A small helical binder faces a chemical trade-off on a P-II family nitrogen regulator. The surface it approaches is assembled from helix, strand and loop, and its nonpolar side chains lie among charged ones. Covering nonpolar groups is favorable, but any polar group stripped of water along the way needs a new partner.

Target sequence: MNKVEAIIRPEKLTDVKEALAKAGLIGLNVVNVTGRGAQRGVTAGGSRGVGRYEIDMLPKVKLELVVADDKTETAIDTIIENARTGNIGDGKIFVSPVSNAIKVRTGEQGEAAL

Starting binder sequence: DDEVRQVFFFYLKYLTSQFGIEDKYEDLVKKFSSDEGFKKLVDLYKEFSAQDDYDAEGYLEALIALQ

Predicted starting complex, target first:
Amino acid sequence: MNKVEAIIRPEKLTDVKEALAKAGLIGLNVVNVTGRGAQRGVTAGGSRGVGRYEIDMLPKVKLELVVADDKTETAIDTIIENARTGNIGDGKIFVSPVSNAIKVRTGEQGEAAL
Amino acid sequence: DDEVRQVFFFYLKYLTSQFGIEDKYEDLVKKFSSDEGFKKLVDLYKEFSAQDDYDAEGYLEALIALQ
Repeated sequence: MNKVEAIIRPEKLTDVKEALAKAGLIGLNVVNVTGRGAQRGVTAGGSRGVGRYEIDMLPKVKLELVVADDKTETAIDTIIENARTGNIGDGKIFVSPVSNAIKVRTGEQGEAAL
Repeated sequence: DDEVRQVFFFYLKYLTSQFGIEDKYEDLVKKFSSDEGFKKLVDLYKEFSAQDDYDAEGYLEALIALQ
């Protein structure tokens, strides 16, 4: 299992969410979209670059999902296809291994918890 | 409420603060809070942010001027 974390343009979030759902990847969370990171980046006196996702003056959203190993490439490709503009500030995707997932309601583990 | 809306309205608050017009923030929220208004707010952002040098003050001025 892998965690896929994507920092993308906020105006692309709806298209990305719909495309992931269409690909059967519905167990996603949207994190930092309430502006926690963007609020701190926007109001902090940190470095102000020139419109990159790491620049505090530009709005971004972070979404994350945990997927089976054989779904990881599909998740990545789906996010790219629906979030990419070709311009600076399109964001980044981070992939990290997840050793286990456990459904709180049922105790189901592994891919069955997804 | 839409996570995208929260991000954009926070950004709008930031811009009005940066350019010394915090008193315009509430009026801008009212102006762009409807679905149609919010679409215009986002569409203008796409237009301005596609430029080589993002003109954030120009974006804010355009939002204020929009009918």

All structures and outcomes here are computed, and none is measured. Each mutant is compared with the template, the best design up to that point. Edits always refer to the 67-residue binder, and target residues are identified as such. The first template is the starting design, which the prediction cannot place reliably on the target.

## Mutant 1: positions 8, 11 and 45

Phe8 to Leu and Tyr11 to Phe in helix 1, with Tyr45 to Lys in helix 3, are predicted to be deleterious. The edits remove rings and hydroxyls, but neither design has a dependable binding mode, so contacts cannot explain the result.

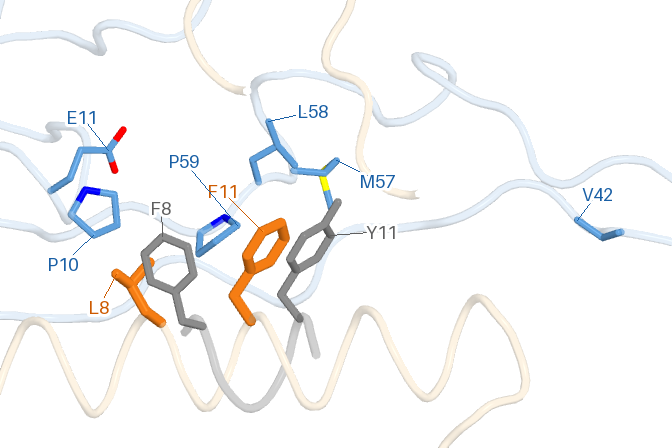
Tyr11 to Phe and Phe8 to Leu near target Pro10, Leu58 and Pro59, with old side chains gray, new ones orange and target residues blue. Dashes in these pictures mark polar contacts in a single prediction; the text follows the consensus of the predictions, so the two can differ.

## Mutant 2: positions 10 and 45

Phe10 to Gln in helix 1 and Tyr45 to Phe are together predicted to be neutral, and the template stays. With placement still uncertain, this says little about the value of the Tyr45 hydroxyl in a formed interface.

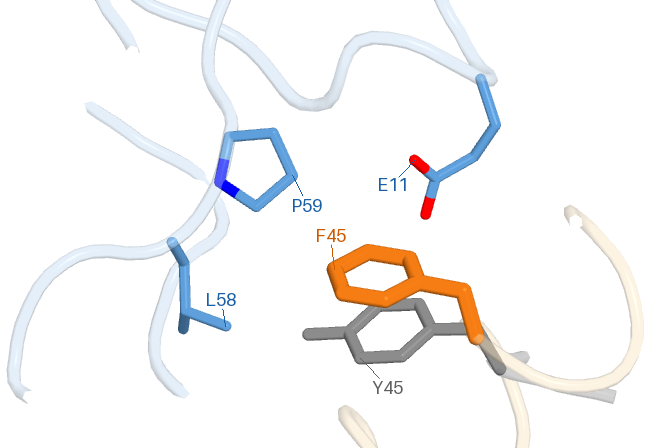
Tyr45 to Phe with target Glu11, Leu58 and Pro59.

## Mutant 3: positions 7, 8 and 45

Combining Val7 to Ile in helix 1, Phe8 to Leu and Tyr45 to Ser gives a mutant that ranks worse. It again loses aromatic surface at positions 8 and 45, though there are no trustworthy contacts to support that explanation.

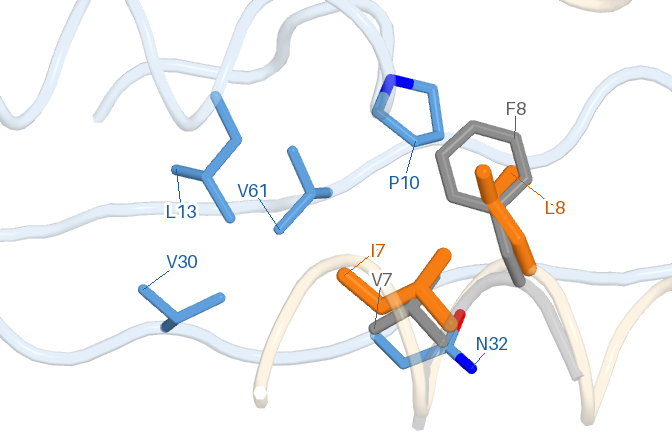
Val7 to Ile and Phe8 to Leu near target Pro10, Asn32 and Val61, with the old binder laid onto the new pose.

## Mutant 4: positions 3 and 14

For Glu3 to Trp and Tyr14 to Trp, both in helix 1, the predicted effect is negative. Adding large rings does not settle the binder on the target, and the cause of the decline is unclear.

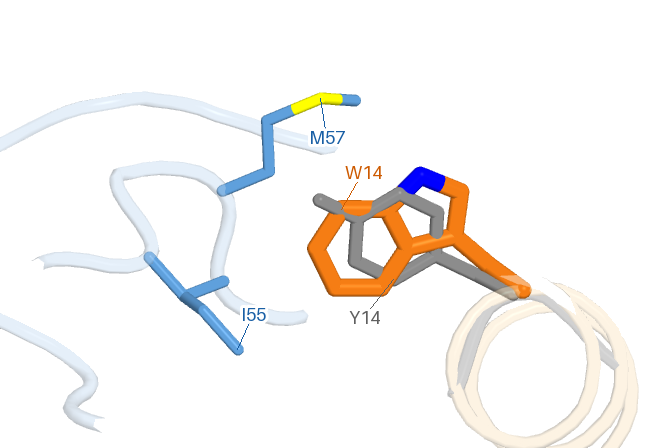
Tyr14 to Trp near target Ile55 and Met57, with the old binder laid onto the new pose.

## Mutant 5: positions 8, 11 and 14

Phe8 to Tyr, Tyr11 to Phe and Tyr14 to Ala also rank worse. This rearrangement of rings and hydroxyls along helix 1 leaves the pose unresolved, and the starting design remains the template.

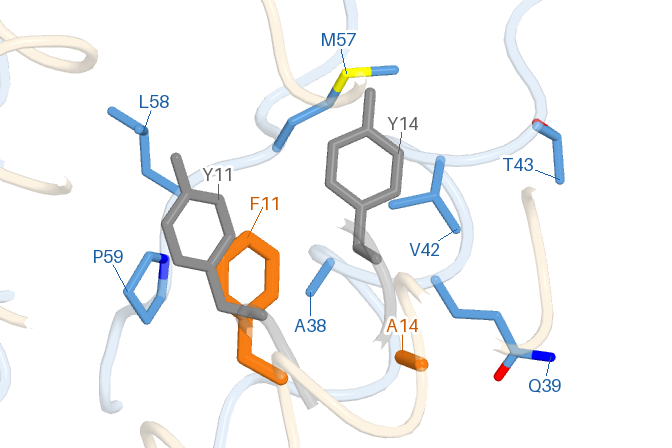
Tyr11 to Phe and Tyr14 to Ala near target Gln39, Met57 and Pro59.

## Mutant 6: positions 18 and 19

Gln18 to Lys and Phe19 to Tyr, in helix 1, are predicted to be beneficial. A defined pose emerges, in which Lys18 forms a salt bridge with Asp56 on a target loop, while Tyr19 finds no consistent partner. The charge pair plausibly helps orient the helix, although the edits are not tested separately. Both enter the template.

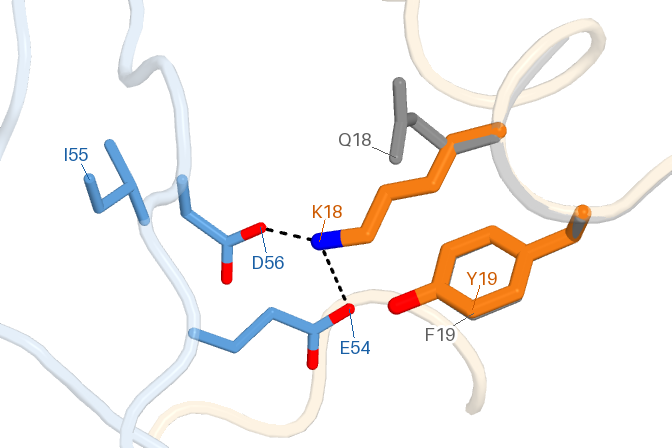
Gln18 to Lys and Phe19 to Tyr beside target Glu54, Ile55 and Asp56, with the old binder laid onto the new pose.

## Mutant 7: positions 11, 45 and 52

With Tyr11 to Leu, Tyr45 to His and the loop edit Asp52 to Tyr, the design ranks worse. In the template, both tyrosines lie against target Pro59, Tyr45 also meets target Glu11, and Asp52 only grazes target Arg40. The mutant loses its defined pose, perhaps through disturbed packing around the proline.

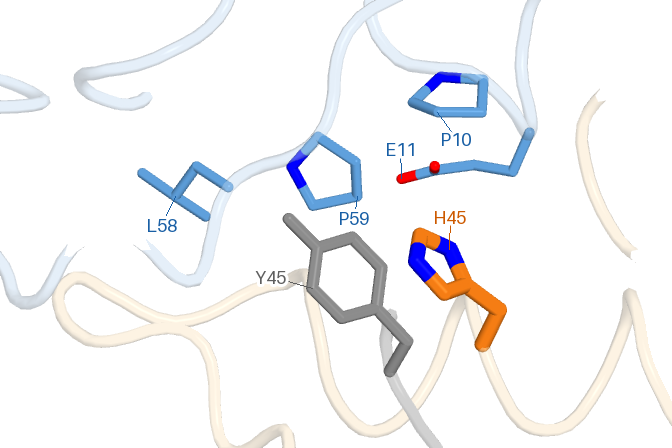
Tyr45 to His with target Pro10, Glu11, Leu58 and Pro59.

## Mutant 8: position 11

Tyr11 to Ser, made alone, has a positive predicted effect and is carried forward. Serine still touches target Pro59, but the binder shifts. Glu3 gains packing against target Leu13 and a salt bridge to target Lys17, and Tyr45 reaches target Pro10. In exchange, Asp1 loses its salt bridge to target Lys17, and Gln6 and Val7 lose a hydrogen bond and a packing contact, respectively, with target Asn32. The small side chain probably lets helix 1 seat differently, as the bulkier Phe and Leu might not.

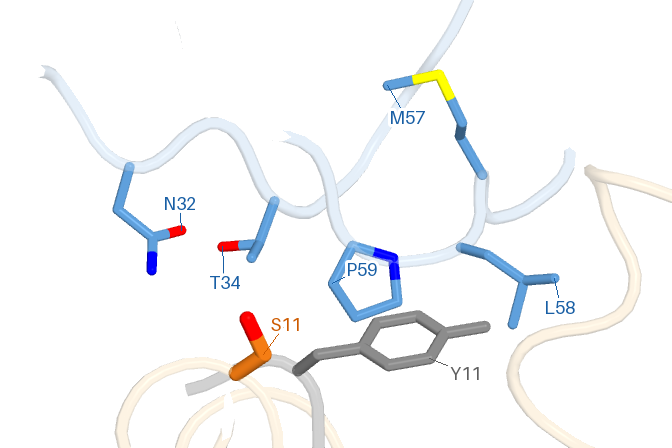
Tyr11 to Ser with target Asn32, Thr34 and Pro59.

## Mutant 9: positions 3, 19 and 59

Glu3 to Ile, Tyr19 to Met and, in helix 4, Tyr59 to Gln are predicted to be strongly deleterious. Isoleucine cannot replace the salt bridge to target Lys17, methionine is ill suited to the hydrogen bond Tyr19 now gives target Asp56, and glutamine offers target Leu58 less nonpolar surface. Any of these could explain why the pose becomes unreliable.

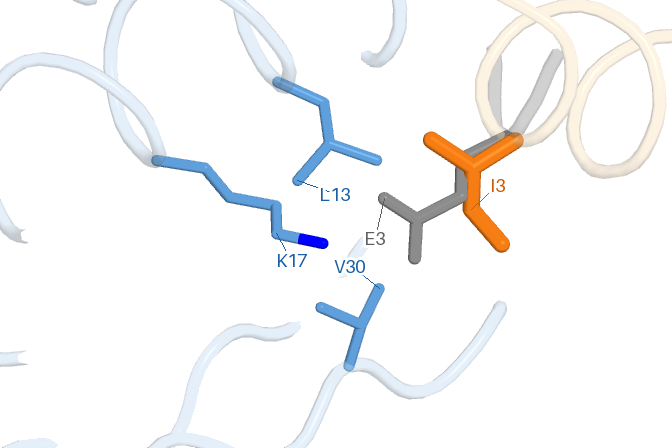
Glu3 to Ile near target Leu13 and Lys17, with the mutant laid onto the template's pose.

## Mutant 10: position 45

On its own, Tyr45 to His ranks far worse. The tyrosine nestles among target Pro10, Glu11, Leu58 and Pro59, and hydrogen bonds to target Lys60 and the backbone of target Pro59. With histidine, no dependable pose survives. The shorter, more polar ring probably cannot both fill this site and reach its polar partners.

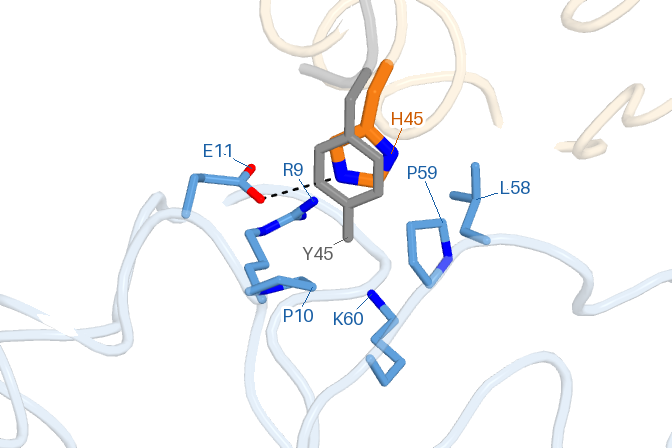
Tyr45 to His among target Pro10, Glu11, Leu58, Pro59 and Lys60.

## Mutant 11: positions 7, 48 and 52

The predicted effect of Val7 to Ile, Phe48 to Met in helix 3 and Asp52 to Asn is positive, and all are retained. Val7 has contact with target Pro10 and a backbone hydrogen bond to target Asn32. Ile7 does not show that bond here, but keeps the proline contact and extends to target Val61. Positions 48 and 52 merely brush target Leu58 before and after, and the latter loses a faint contact with target Ile88. Fuller packing by isoleucine is a plausible cause, though the same edit does not rescue mutant 3.

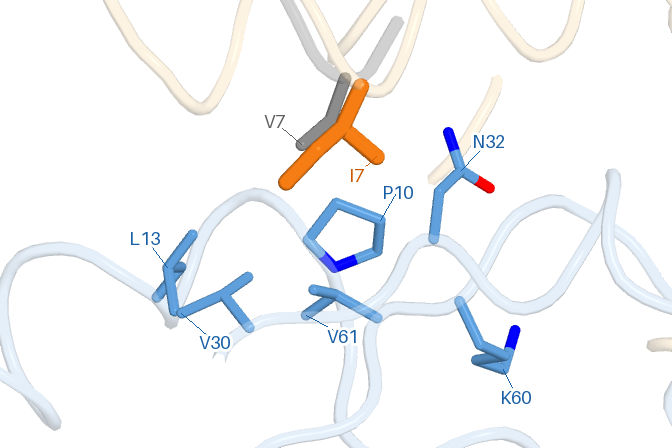
Val7 to Ile with target Pro10, Asn32 and Val61.

## Mutant 12: positions 3, 7 and 55

Glu3 to Ala, Ile7 to Met and the loop edit Asp55 to Glu rank much worse, leaving the placement uncertain. Alanine forfeits the salt bridge to target Lys17, and flexible methionine may fit target Pro10 and Val61 less snugly than branched isoleucine. Asp55 has only slight contact with target Asp56 and Leu58, so its part is harder to judge.

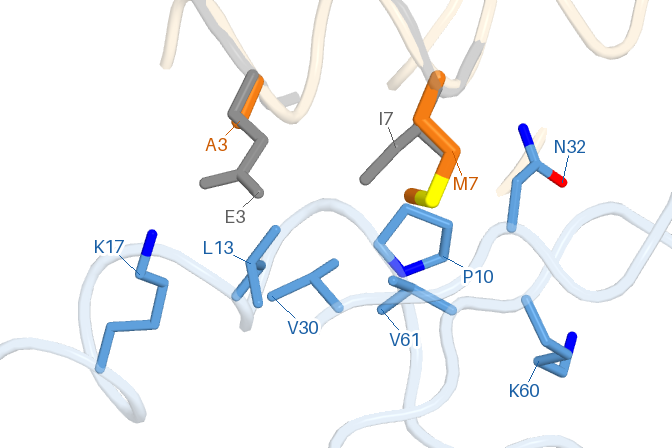
Ile7 to Met and Glu3 to Ala near target Pro10, Lys17 and Val61, with the mutant laid onto the template's pose.

## Mutant 13: positions 7, 46 and 52

A large negative effect is predicted for Ile7 to His, Lys46 to Glu in helix 3 and Asn52 to Val. Histidine brings a polar ring to a nonpolar contact, and glutamate puts a like charge where Lys46 rests against target Glu11. Either could unsettle the pose more readily than the edit at peripheral Asn52.

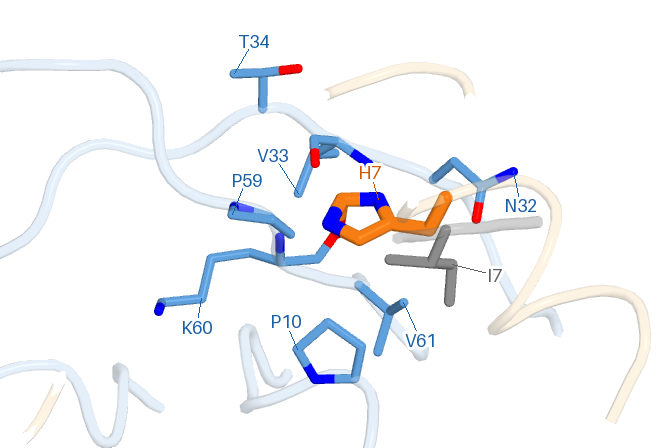
Ile7 to His with target Pro10, Asn32 and Val61.

## Mutant 14: positions 49 and 56

Ser49 to His in helix 3 and Ala56 to Arg in helix 4 are predicted to be highly deleterious. Ser49 hydrogen bonds to target Arg9, while Ala56 sits against target Asp56, joined to it by a hydrogen bond between backbones. The mutant has no reliable placement, suggesting that at least one of these close approaches cannot take extra bulk.

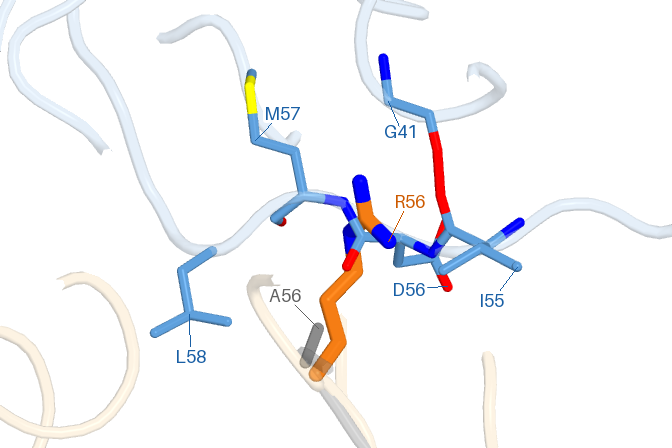
Ala56 to Arg near target Asp56, Met57 and Leu58, with the mutant laid onto the template's pose.

## Mutant 15: positions 18, 19 and 54

Lys18 to Pro, Tyr19 to His and the loop edit Tyr54 to Phe rank far worse, and the pose is lost. Lys18 and Tyr19 both engage target Asp56 in the template, and Tyr54 leans on target Met57. Proline is the likeliest cause, since it removes the salt bridge and tends to break helices.

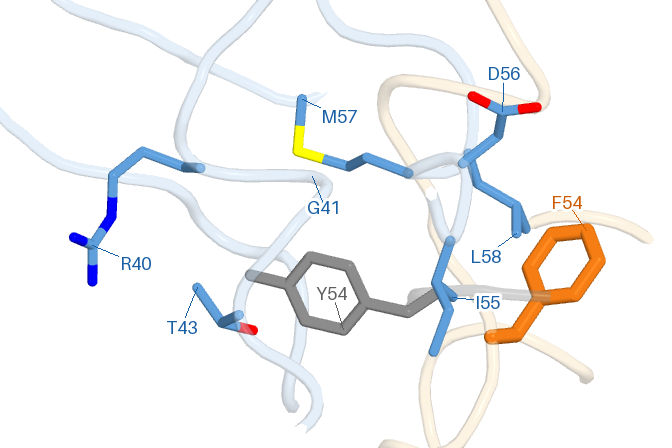
Tyr54 to Phe near target Asp56, Met57 and Leu58, with the mutant laid onto the template's pose.

## Mutant 16: positions 14, 19 and 57

Tyr14 to Ser, Tyr19 to Phe and, in helix 4, Glu57 to Lys rank better and form the next template. Position 14 trades packing against target Gly35 for a light touch on target Thr34. Phe19 lies against target Asp56 without the former hydrogen bond, and position 57 has no steady partner in either form. Ser49 gains a hydrogen bond to target Lys60, but the contacts do not clearly explain the improvement.

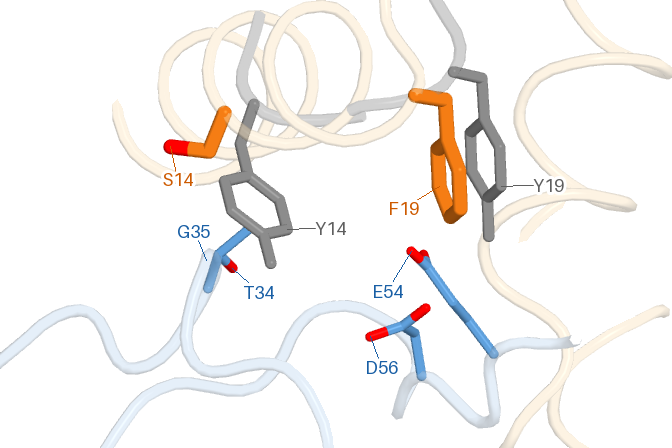
Tyr14 to Ser and Tyr19 to Phe with target Thr34, Gly35 and Asp56.

## Mutant 17: positions 3 and 46

For Glu3 to Asp with Lys46 to Leu, the predicted effect is strongly negative, and no convincing pose remains. Aspartate keeps the charge but may be too short to lie across target Leu13 and reach target Lys17. Leucine, meanwhile, removes a complementary charge beside target Glu11.

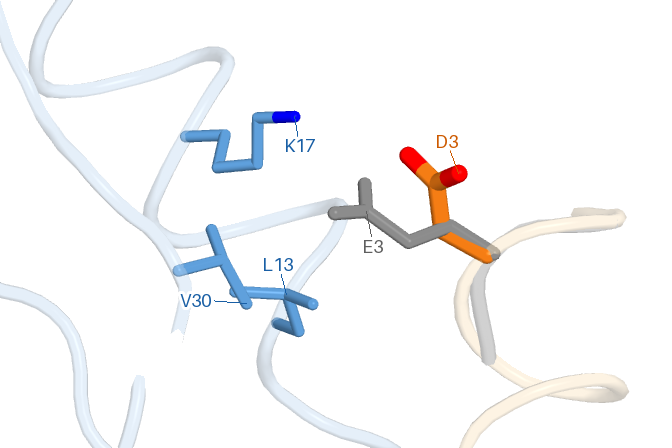
Glu3 to Asp near target Leu13 and Lys17, with the mutant laid onto the template's pose.

## Mutant 18: positions 10 and 19

Phe10 to Gln and Phe19 to His are predicted to be beneficial, and both are kept. Position 10 stays at the fringe of target Asn32, while His19 replaces packing against target Asp56 with a hydrogen bond, which suits a carboxylate. Ser11 gains a hydrogen bond to target Asn32, and Leu15 meets target Pro59. Lys18 gives up packing against target Asp56 and bonds to the backbone of target Ile55. The gain may therefore be spread along helix 1.

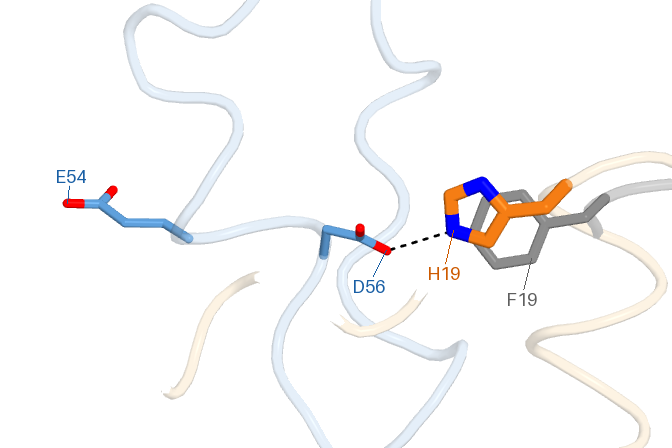
Phe19 to His beside target Glu54 and Asp56.

## Mutant 19: positions 19, 48 and 54

His19 to Leu, Met48 to Phe and Tyr54 to Glu rank far worse. Leu19 abandons the hydrogen bond to target Asp56 and, along with Leu15, contacts target Ile55. Glu54 still meets target Met57 but also presses on target Asp56, a like charge, and position 48 remains marginal. Hydrogen bonds from Asp1, the Ile7 backbone and Ser11 to target Thr14, Asn32 and Thr34, respectively, disappear. The new packing apparently fails to offset these polar costs.

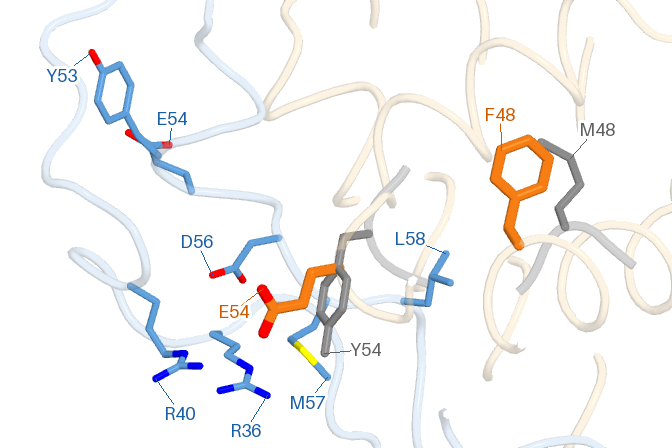
Tyr54 to Glu and Met48 to Phe near target Asp56, Met57 and Leu58.

## What the target asks of a binder

The best design is mutant 18, which ranks far better than the start and has a confidently predicted interface.

Final binder sequence: DDEVRQIFFQSLKSLTSKHGIEDKYEDLVKKFSSDEGFKKLVDLYKEMSAQNDYDAKGYLEALIALQ

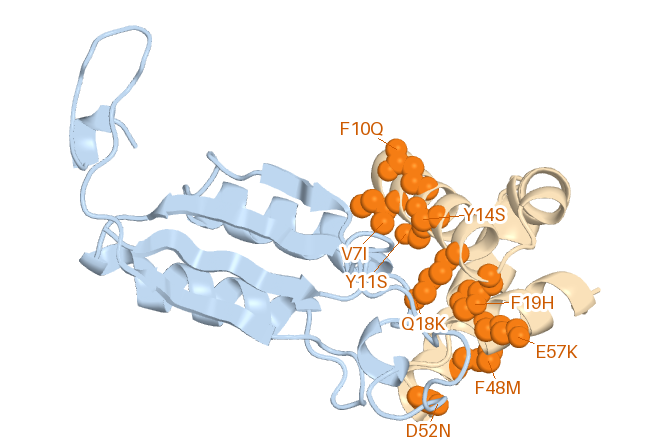
The final complex, with the target pale blue, the binder pale orange and side chains that differ from the start as orange spheres.

The predictions favor a nonpolar center around target Pro10, Leu58, Pro59 and Val61, covered by binder Ile7, Phe8, Leu15, Tyr45 and Tyr59. The clearest preferences, each from a single edit, are tyrosine over histidine at position 45 and serine over tyrosine at position 11, where the small hydroxyl side chain ends up bonded to target Asn32 and Thr34.

Around this center, the predictions favor matched polar groups, though the evidence comes from combined edits. A full-length glutamate at position 3 serves target Lys17, and lysine at 46 sits by target Glu11. Lysine at 18 and a ring at 19, preferably histidine, serve target Asp56. Small residues at 49 and 56 appear to permit a close approach, while Asp53 pairs with target Lys60 and the backbone of target Leu58.

The changes to avoid, on these predictions, are added bulk at those close approaches, proline within helix 1, methionine or histidine in place of Ile7, further acidic groups beside target Glu11 or Asp56, and aliphatic replacements for the binder's polar contacts.